Scientist: The binder covers a stretch of β-strands on holo-[acyl-carrier-protein] synthase from an unclassified Oleiphilus.

The target sequence is: MIGVGVDLLKIERIEKAMSNNPERFPEKVLSDAELTEFVRLDRGQENFVAKRFAVKEAVAKALGTGFSSGVSWRDISLQHDSNGKPVVTLTDGAQSRFEELNASSLEISLSDDAGFVIAYANLS

The starting binder, a 69-residue minibinder, is: QKMSYEEVIKRAEEIVKNGADEEEVKKLLREVHENYGIPEQVIDLIFEMFKRMPEALVYILKHFLDLLQ

Backbone model:
Amino acid sequence: MIGVGVDLLKIERIEKAMSNNPERFPEKVLSDAELTEFVRLDRGQENFVAKRFAVKEAVAKALGTGFSSGVSWRDISLQHDSNGKPVVTLTDGAQSRFEELNASSLEISLSDDAGFVIAYANLS
Amino acid sequence: QKMSYEEVIKRAEEIVKNGADEEEVKKLLREVHENYGIPEQVIDLIFEMFKRMPEALVYILKHFLDLLQ
Repeated sequence: MIGVGVDLLKIERIEKAMSNNPERFPEKVLSDAELTEFVRLDRGQENFVAKRFAVKEAVAKALGTGFSSGVSWRDISLQHDSNGKPVVTLTDGAQSRFEELNASSLEISLSDDAGFVIAYANLS
Repeated sequence: QKMSYEEVIKRAEEIVKNGADEEEVKKLLREVHENYGIPEQVIDLIFEMFKRMPEALVYILKHFLDLLQ
């Protein structure tokens, strides 16, 4: 275990941020691939952003940098496999940090319930 | 005798109902570490999440205990 990170948030925090900045806040948080998916959503925009916010915070903490040292929000993308399991893809600064740590895997867990979102990242 | 998943959750519910006393949470988390093998680094993170958002203790514990199944 090289690093671990967690993030816990109330979805209402994301709802408030999006209410104040409905275009700029998602653009700050989401990668280009995620933003493409986001703009096609009929509903659930706040939940979509909240999950990715929490995952990216947890991953950045597990990398040991937060969003500094070349690691940015866009470098981390959340996808799901055919079974619906969350899968994270790293690019650019986040991928470079992953390699710098000699990591071989990044595992994440994500849940949302009763207005909370929890993300956990384990770098090994 | 080890605490079951249901006993951990019930105790967490009681702690939150009774004012979310930090010492009771530390005792519970020590038992979780010892009985379920959650690493100390993760236990420390769970405790920090609890301190920021005490009302979420039950959901935090469910999340991490469910990972062990």

What is that surface like?

Colleague: It is largely hydrophobic, with the target's V6, L8, F116, I118 and Y120 bordered by S109, S111 and charged residues such as K10 and D113. The binder meets it with its third and fourth helices and the loop between them. Every structure and effect on binding here comes from computation rather than experiment.

Scientist: What does the binder mutation L67→V do?

Colleague: It scores level with the starting design, which remains the current lead. Leucine in the fourth helix rests against the target's S109 and Y120. Valine reaches only S109, but the binder's L68 picks up Y120, which may compensate.

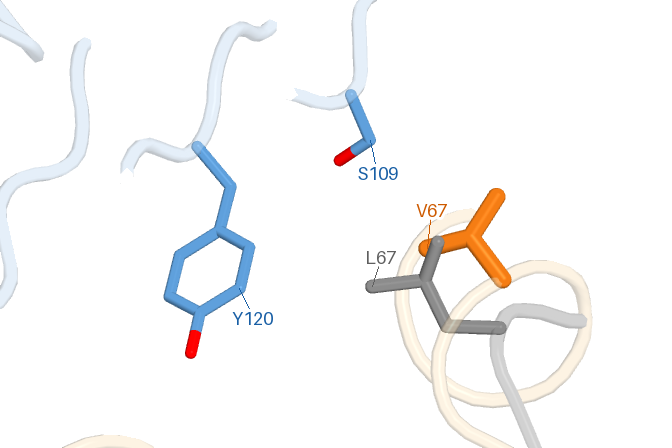
L67→V near the target's S109 and Y120, with the old side chain gray, the new one orange and target residues blue. Each close-up shows one of several predicted models, with close polar atoms joined by dashes; a bond that most other predictions lack is treated as absent in the text.

Scientist: And H63→F, in the same helix?

Colleague: That is expected to enhance affinity, and it becomes the current lead. Histidine hydrogen-bonds to the target's S109 and S111 and touches L110 and I118. Phenylalanine gives up those bonds, yet contacts all these residues and Y120 too. Broad nonpolar contact seems worth more here than the polar pairing.

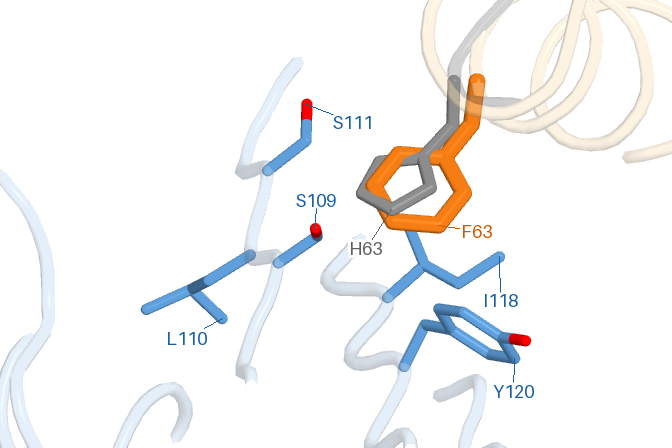
H63→F with the target's S109, L110, S111, I118 and Y120.

Scientist: How about Y59→P/I60→E?

Colleague: The candidate scores far below the current lead, and no reliable binding arrangement is predicted. The binder's Y59 lay across the target's L8, D113, F116 and I118 and hydrogen-bonded to S111, while I60 touched L8. Proline can disrupt a helix and glutamate brings charge to a greasy patch, so either could be responsible.

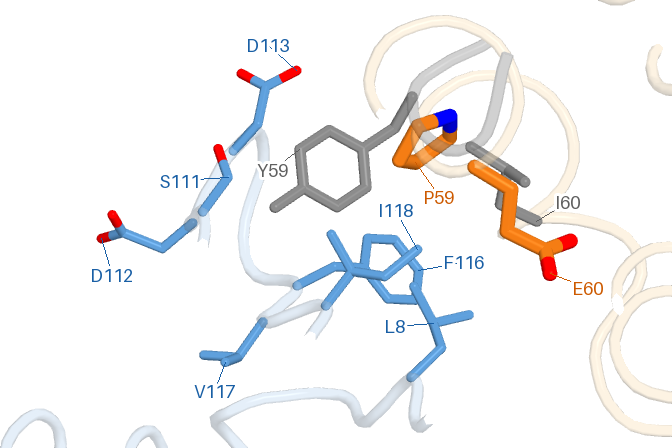
Y59→P/I60→E with the target's L8, S111, D113, F116 and I118.

Scientist: What happens with L67→R?

Colleague: It is expected to reduce affinity. Arginine loses leucine's contact with the target's Y120 and only grazes S109 through S111, while the binder's Y59 slips off the target's D113. A long, charged side chain probably fits here less well than a compact hydrophobic one.

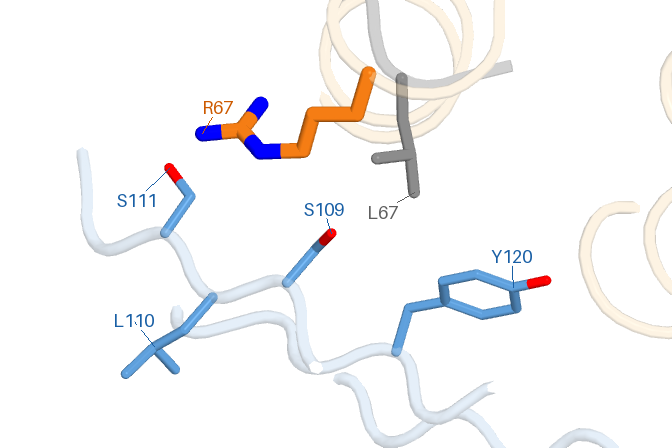
L67→R beside the target's S109, L110, S111 and Y120.

Scientist: What about Y59→F?

Colleague: This scores above the current lead and replaces it, keeping F63. Removing the hydroxyl ends the hydrogen bonds to the target's S111, but the ring stays against L8, D113, F116 and I118 and adds D112 and V117. Perhaps it settles more comfortably without a polar group to satisfy.

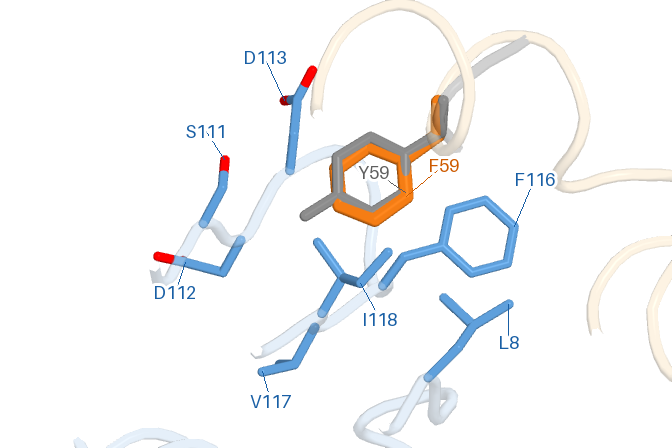
Y59→F with the target's L8, S111 through D113, and F116 through I118.

Scientist: How does A56→V/L67→A fare?

Colleague: It scores below the current lead. In the binder's loop, valine keeps alanine's contact with the target's F116 and adds L8. Alanine at 67 loses the target's Y120 and hardly reaches S109. The salt bridge from the binder's E55 to the target's K10 also disappears. The cost can't be assigned to either mutation alone.

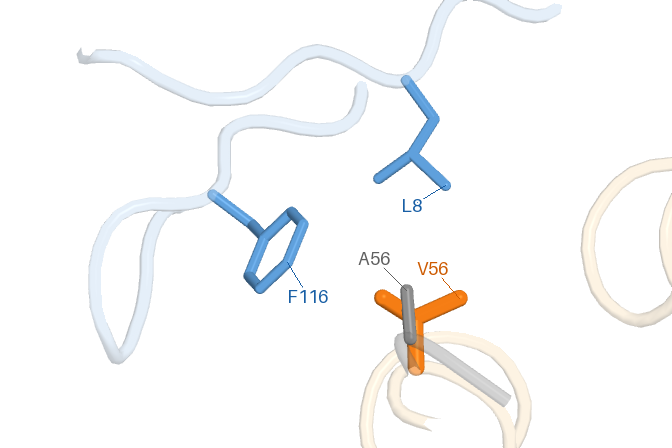
A56→V next to the target's L8 and F116.

Scientist: And F59→W?

Colleague: It is expected to reduce affinity sharply. Tryptophan keeps all of phenylalanine's target partners and adds S111, so the contacts explain little. The larger ring may strain the fit, and the binder's R52 now lies near the target's like-charged K61.

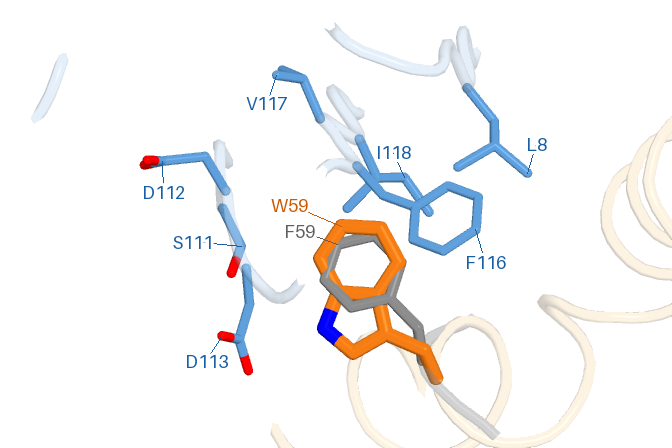
F59→W among the target's L8, S111 through D113, and F116 through I118.

Scientist: What does E55→W do in the loop?

Colleague: The candidate scores far below the current lead. Glutamate forms a salt bridge with the target's K10 and leans on F116, whereas tryptophan retains only F116. The binder's M53 also loses the target's L9 and K10. I infer that the charge pair helps hold this loop in place.

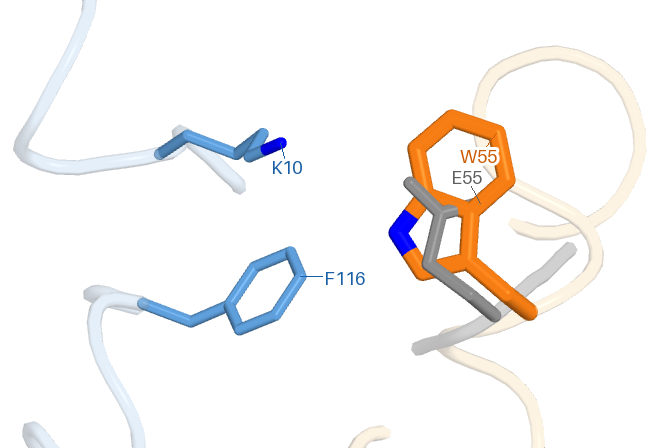
E55→W with the target's K10 and F116.

Scientist: And M53→Q/F63→G?

Colleague: That scores far below the current lead too, with no dependable model of the complex. The binder's M53 covered the target's L8, L9, K10 and F116, and F63 spanned S109 through S111, I118 and Y120. Glutamine is more polar, and glycine removes the ring and tends to loosen helices, but their effects can't be separated.

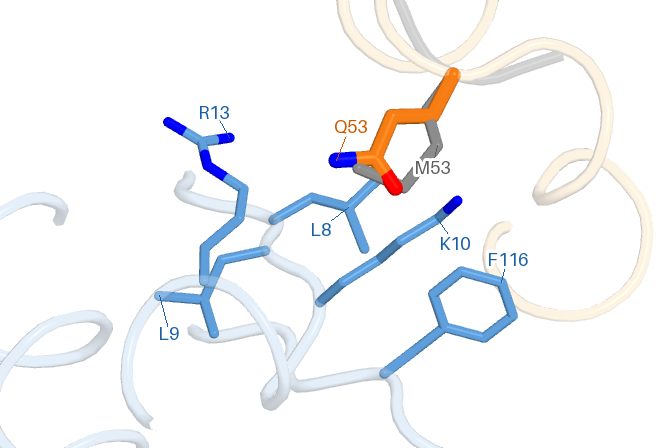
M53→Q, laid onto the earlier design's pose, with the target's L8, L9, K10, R13 and F116.

Scientist: What about M53→Y?

Colleague: It is expected to leave affinity about unchanged, so the current lead stays. Tyrosine keeps methionine's contacts with the target's L8, K10 and F116 but misses L9. This loop position apparently has room for a ring.

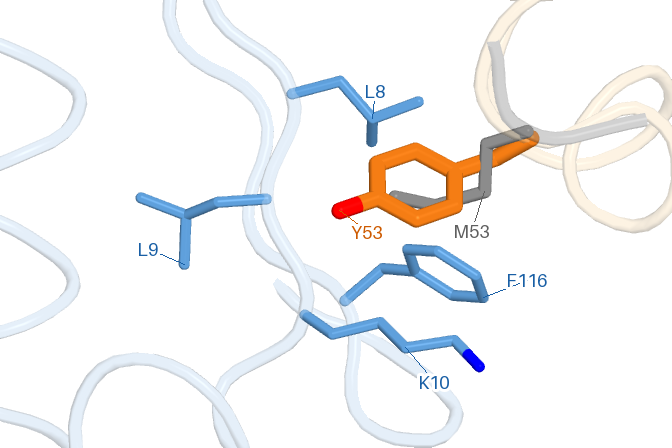
M53→Y with the target's L8, L9, K10 and F116.

Scientist: And K10→R, at the binder's own position 10?

Colleague: It scores level with the current lead and isn't kept. This residue is in the first helix, where neither side chain makes lasting contact with the target, and the charge is preserved.

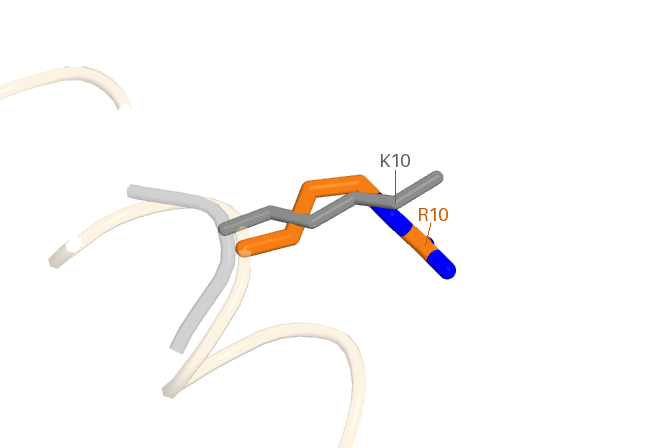
K10→R on the binder, with no target residue near enough to draw.

Scientist: How does F59→V compare?

Colleague: It is expected to reduce affinity. Valine still touches the target's D113 and F116 but loses L8, D112, V117 and I118. With tyrosine and tryptophan also trailing phenylalanine, the site seems to prefer a nonpolar ring of just that size.

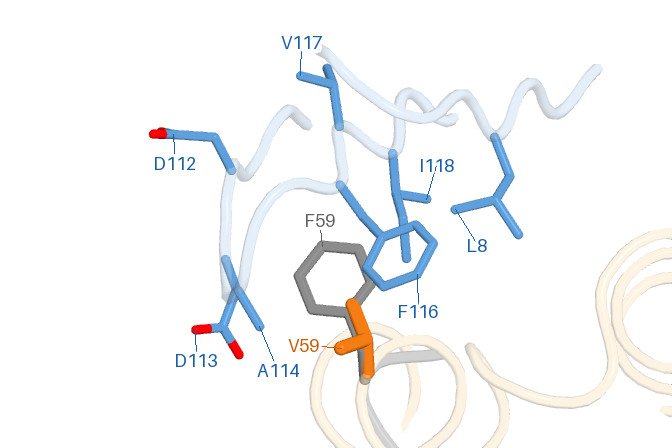
F59→V with the target's L8, D112, D113, F116, V117 and I118.

Scientist: What about Q41→R/V42→Y, in the third helix?

Colleague: The pair scores about even with the current lead and isn't carried forward. Arginine rests on the target's M1, which glutamine only brushed, and tyrosine adds a hydrogen bond to valine's partner, the target's Y120. Meanwhile the binder's F64 loses Y120 and its L67 loses S109, so gains and losses may cancel.

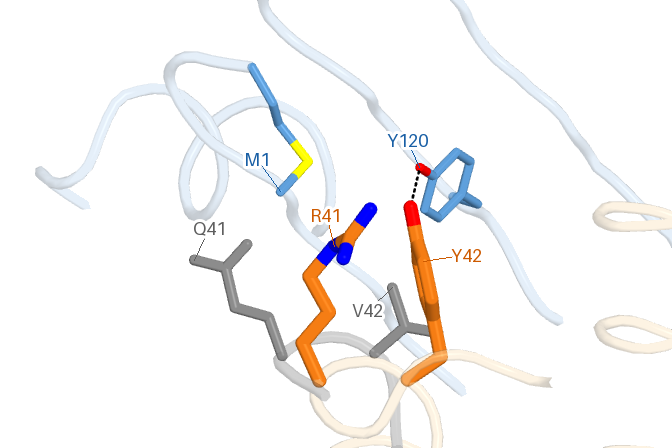
Q41→R/V42→Y with the target's M1 and Y120.

Scientist: And M49→S/M53→Y?

Colleague: This is expected to enhance affinity, and both mutations join the current lead. Methionine at 49, in the third helix, touched the target's V6, L8 and I118, while serine keeps only L8. Tyrosine at 53 holds the target's L8, L9, K10 and F116, and the binder's L45 gains the target's V4 and G5.

M53→Y alone made no real difference, so serine matters here, though it may depend on the tyrosine. The smaller side chain might let its neighbors settle closer to the target.

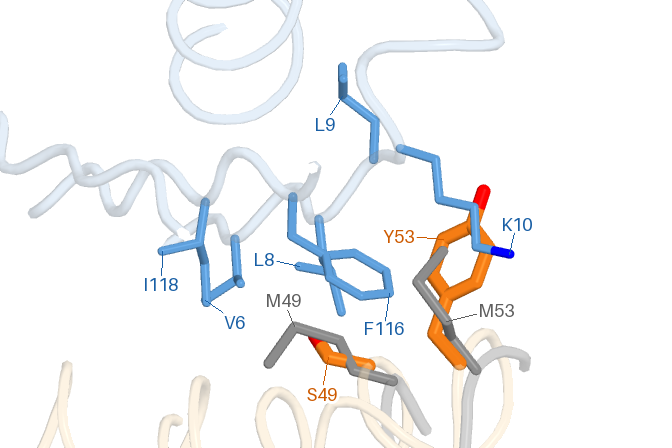
M49→S/M53→Y with the target's V6, L8, L9, K10, F116 and I118.

Scientist: What does F63→L do?

Colleague: It scores below the current lead. Leucine keeps the target's S109 and I118 but loses L110, S111 and Y120. Hydrophobicity alone seems insufficient, since phenylalanine's flat ring spans more of the strands than either leucine or histidine.

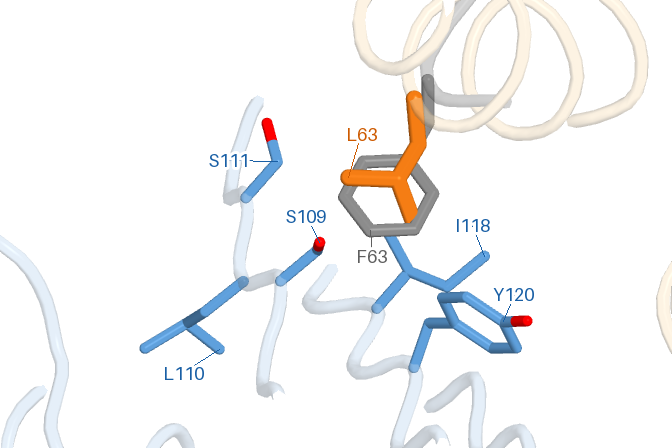
F63→L with the target's S109, L110, S111, I118 and Y120.

Scientist: And L45→S, in the third helix?

Colleague: Affinity is expected to stay much the same, and the current lead keeps leucine. That leucine lies along the target's V4, G5 and V6, while serine touches only V6. The contacts with V4 and G5 appear to contribute little.

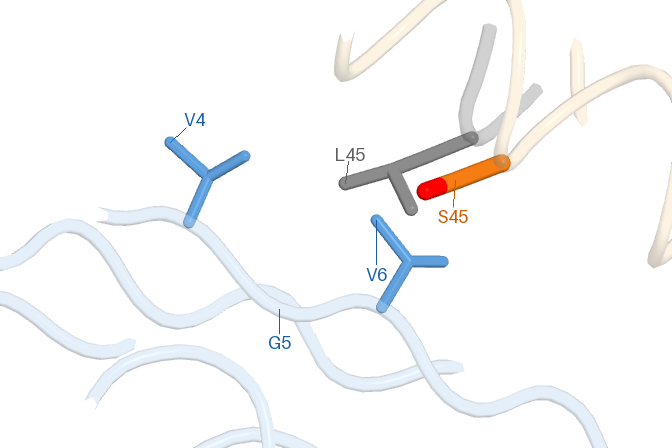
L45→S beside the target's V4, G5 and V6.

Scientist: How about E40→Q?

Colleague: It scores on a par with the current lead and isn't adopted. Neither residue at this third-helix position stays in touch with the target, which probably explains why removing the charge matters so little.

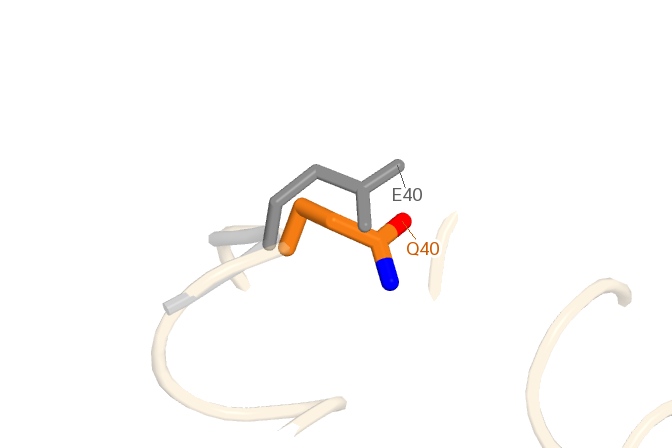
E40→Q, with no target residue within drawing range.

Scientist: What happens with F64→Y?

Colleague: It is expected to reduce affinity greatly. Both rings, in the fourth helix, contact the target's V6 and Y120, and the only contact lost is between the binder's Q41 and the target's M1. That hardly accounts for the drop. One possibility is that the hydroxyl is buried without a hydrogen-bonding partner.

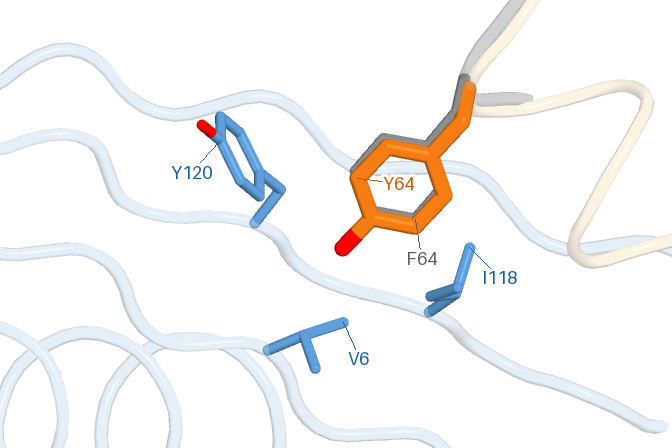
F64→Y with the target's V6, I118 and Y120.

Scientist: And N35→S/Q41→E?

Colleague: The candidate scores about the same as the current lead, which stays. Position 35, in the binder's second helix, has no persistent target contact with either side chain. Glutamate at 41 touches the target's M1 just as glutamine does, suggesting that this edge tolerates a charge.

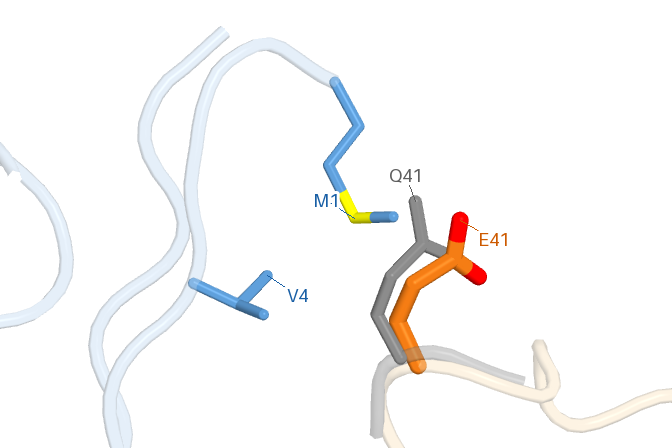
Q41→E near the target's M1 and V4.

Scientist: Which design comes out best overall?

Colleague: The one carrying M49→S/M53→Y/Y59→F/H63→F. It scores far above the starting design, and its interface is predicted with confidence.

Its sequence is: QKMSYEEVIKRAEEIVKNGADEEEVKKLLREVHENYGIPEQVIDLIFESFKRYPEALVFILKFFLDLLQ

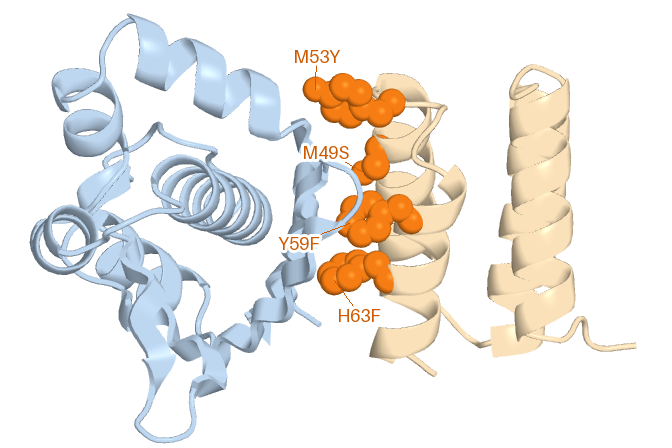
The final complex, with the target pale blue, the binder pale orange and side chains that differ from the start as orange spheres.

Scientist: So what does this target want from a binder?

Colleague: The predictions favor phenylalanines at binder positions 59, 63 and 64, covering the target's V6, L8, F116, I118 and Y120. Nearby, they favor a compact hydrophobic residue at 67, either leucine or valine, and the best design keeps isoleucine at 60 against the target's L8 and I118. In the loop, they favor glutamate at 55 to pair with the target's K10, and tyrosine at 53 combined with a small serine at 49. Binder positions 10, 35, 40, 41, 42 and 45 tolerate the substitutions tried.

They argue against tyrosine at 59 or 64, tryptophan at 55 or 59, valine at 59, histidine or leucine at 63, and arginine at 67. Proline or glycine in the fourth helix is suspect too, though each appears only alongside another mutation. On these strands, a well-fitted nonpolar ring is predicted to count for more than extra hydrogen bonds or sheer bulk.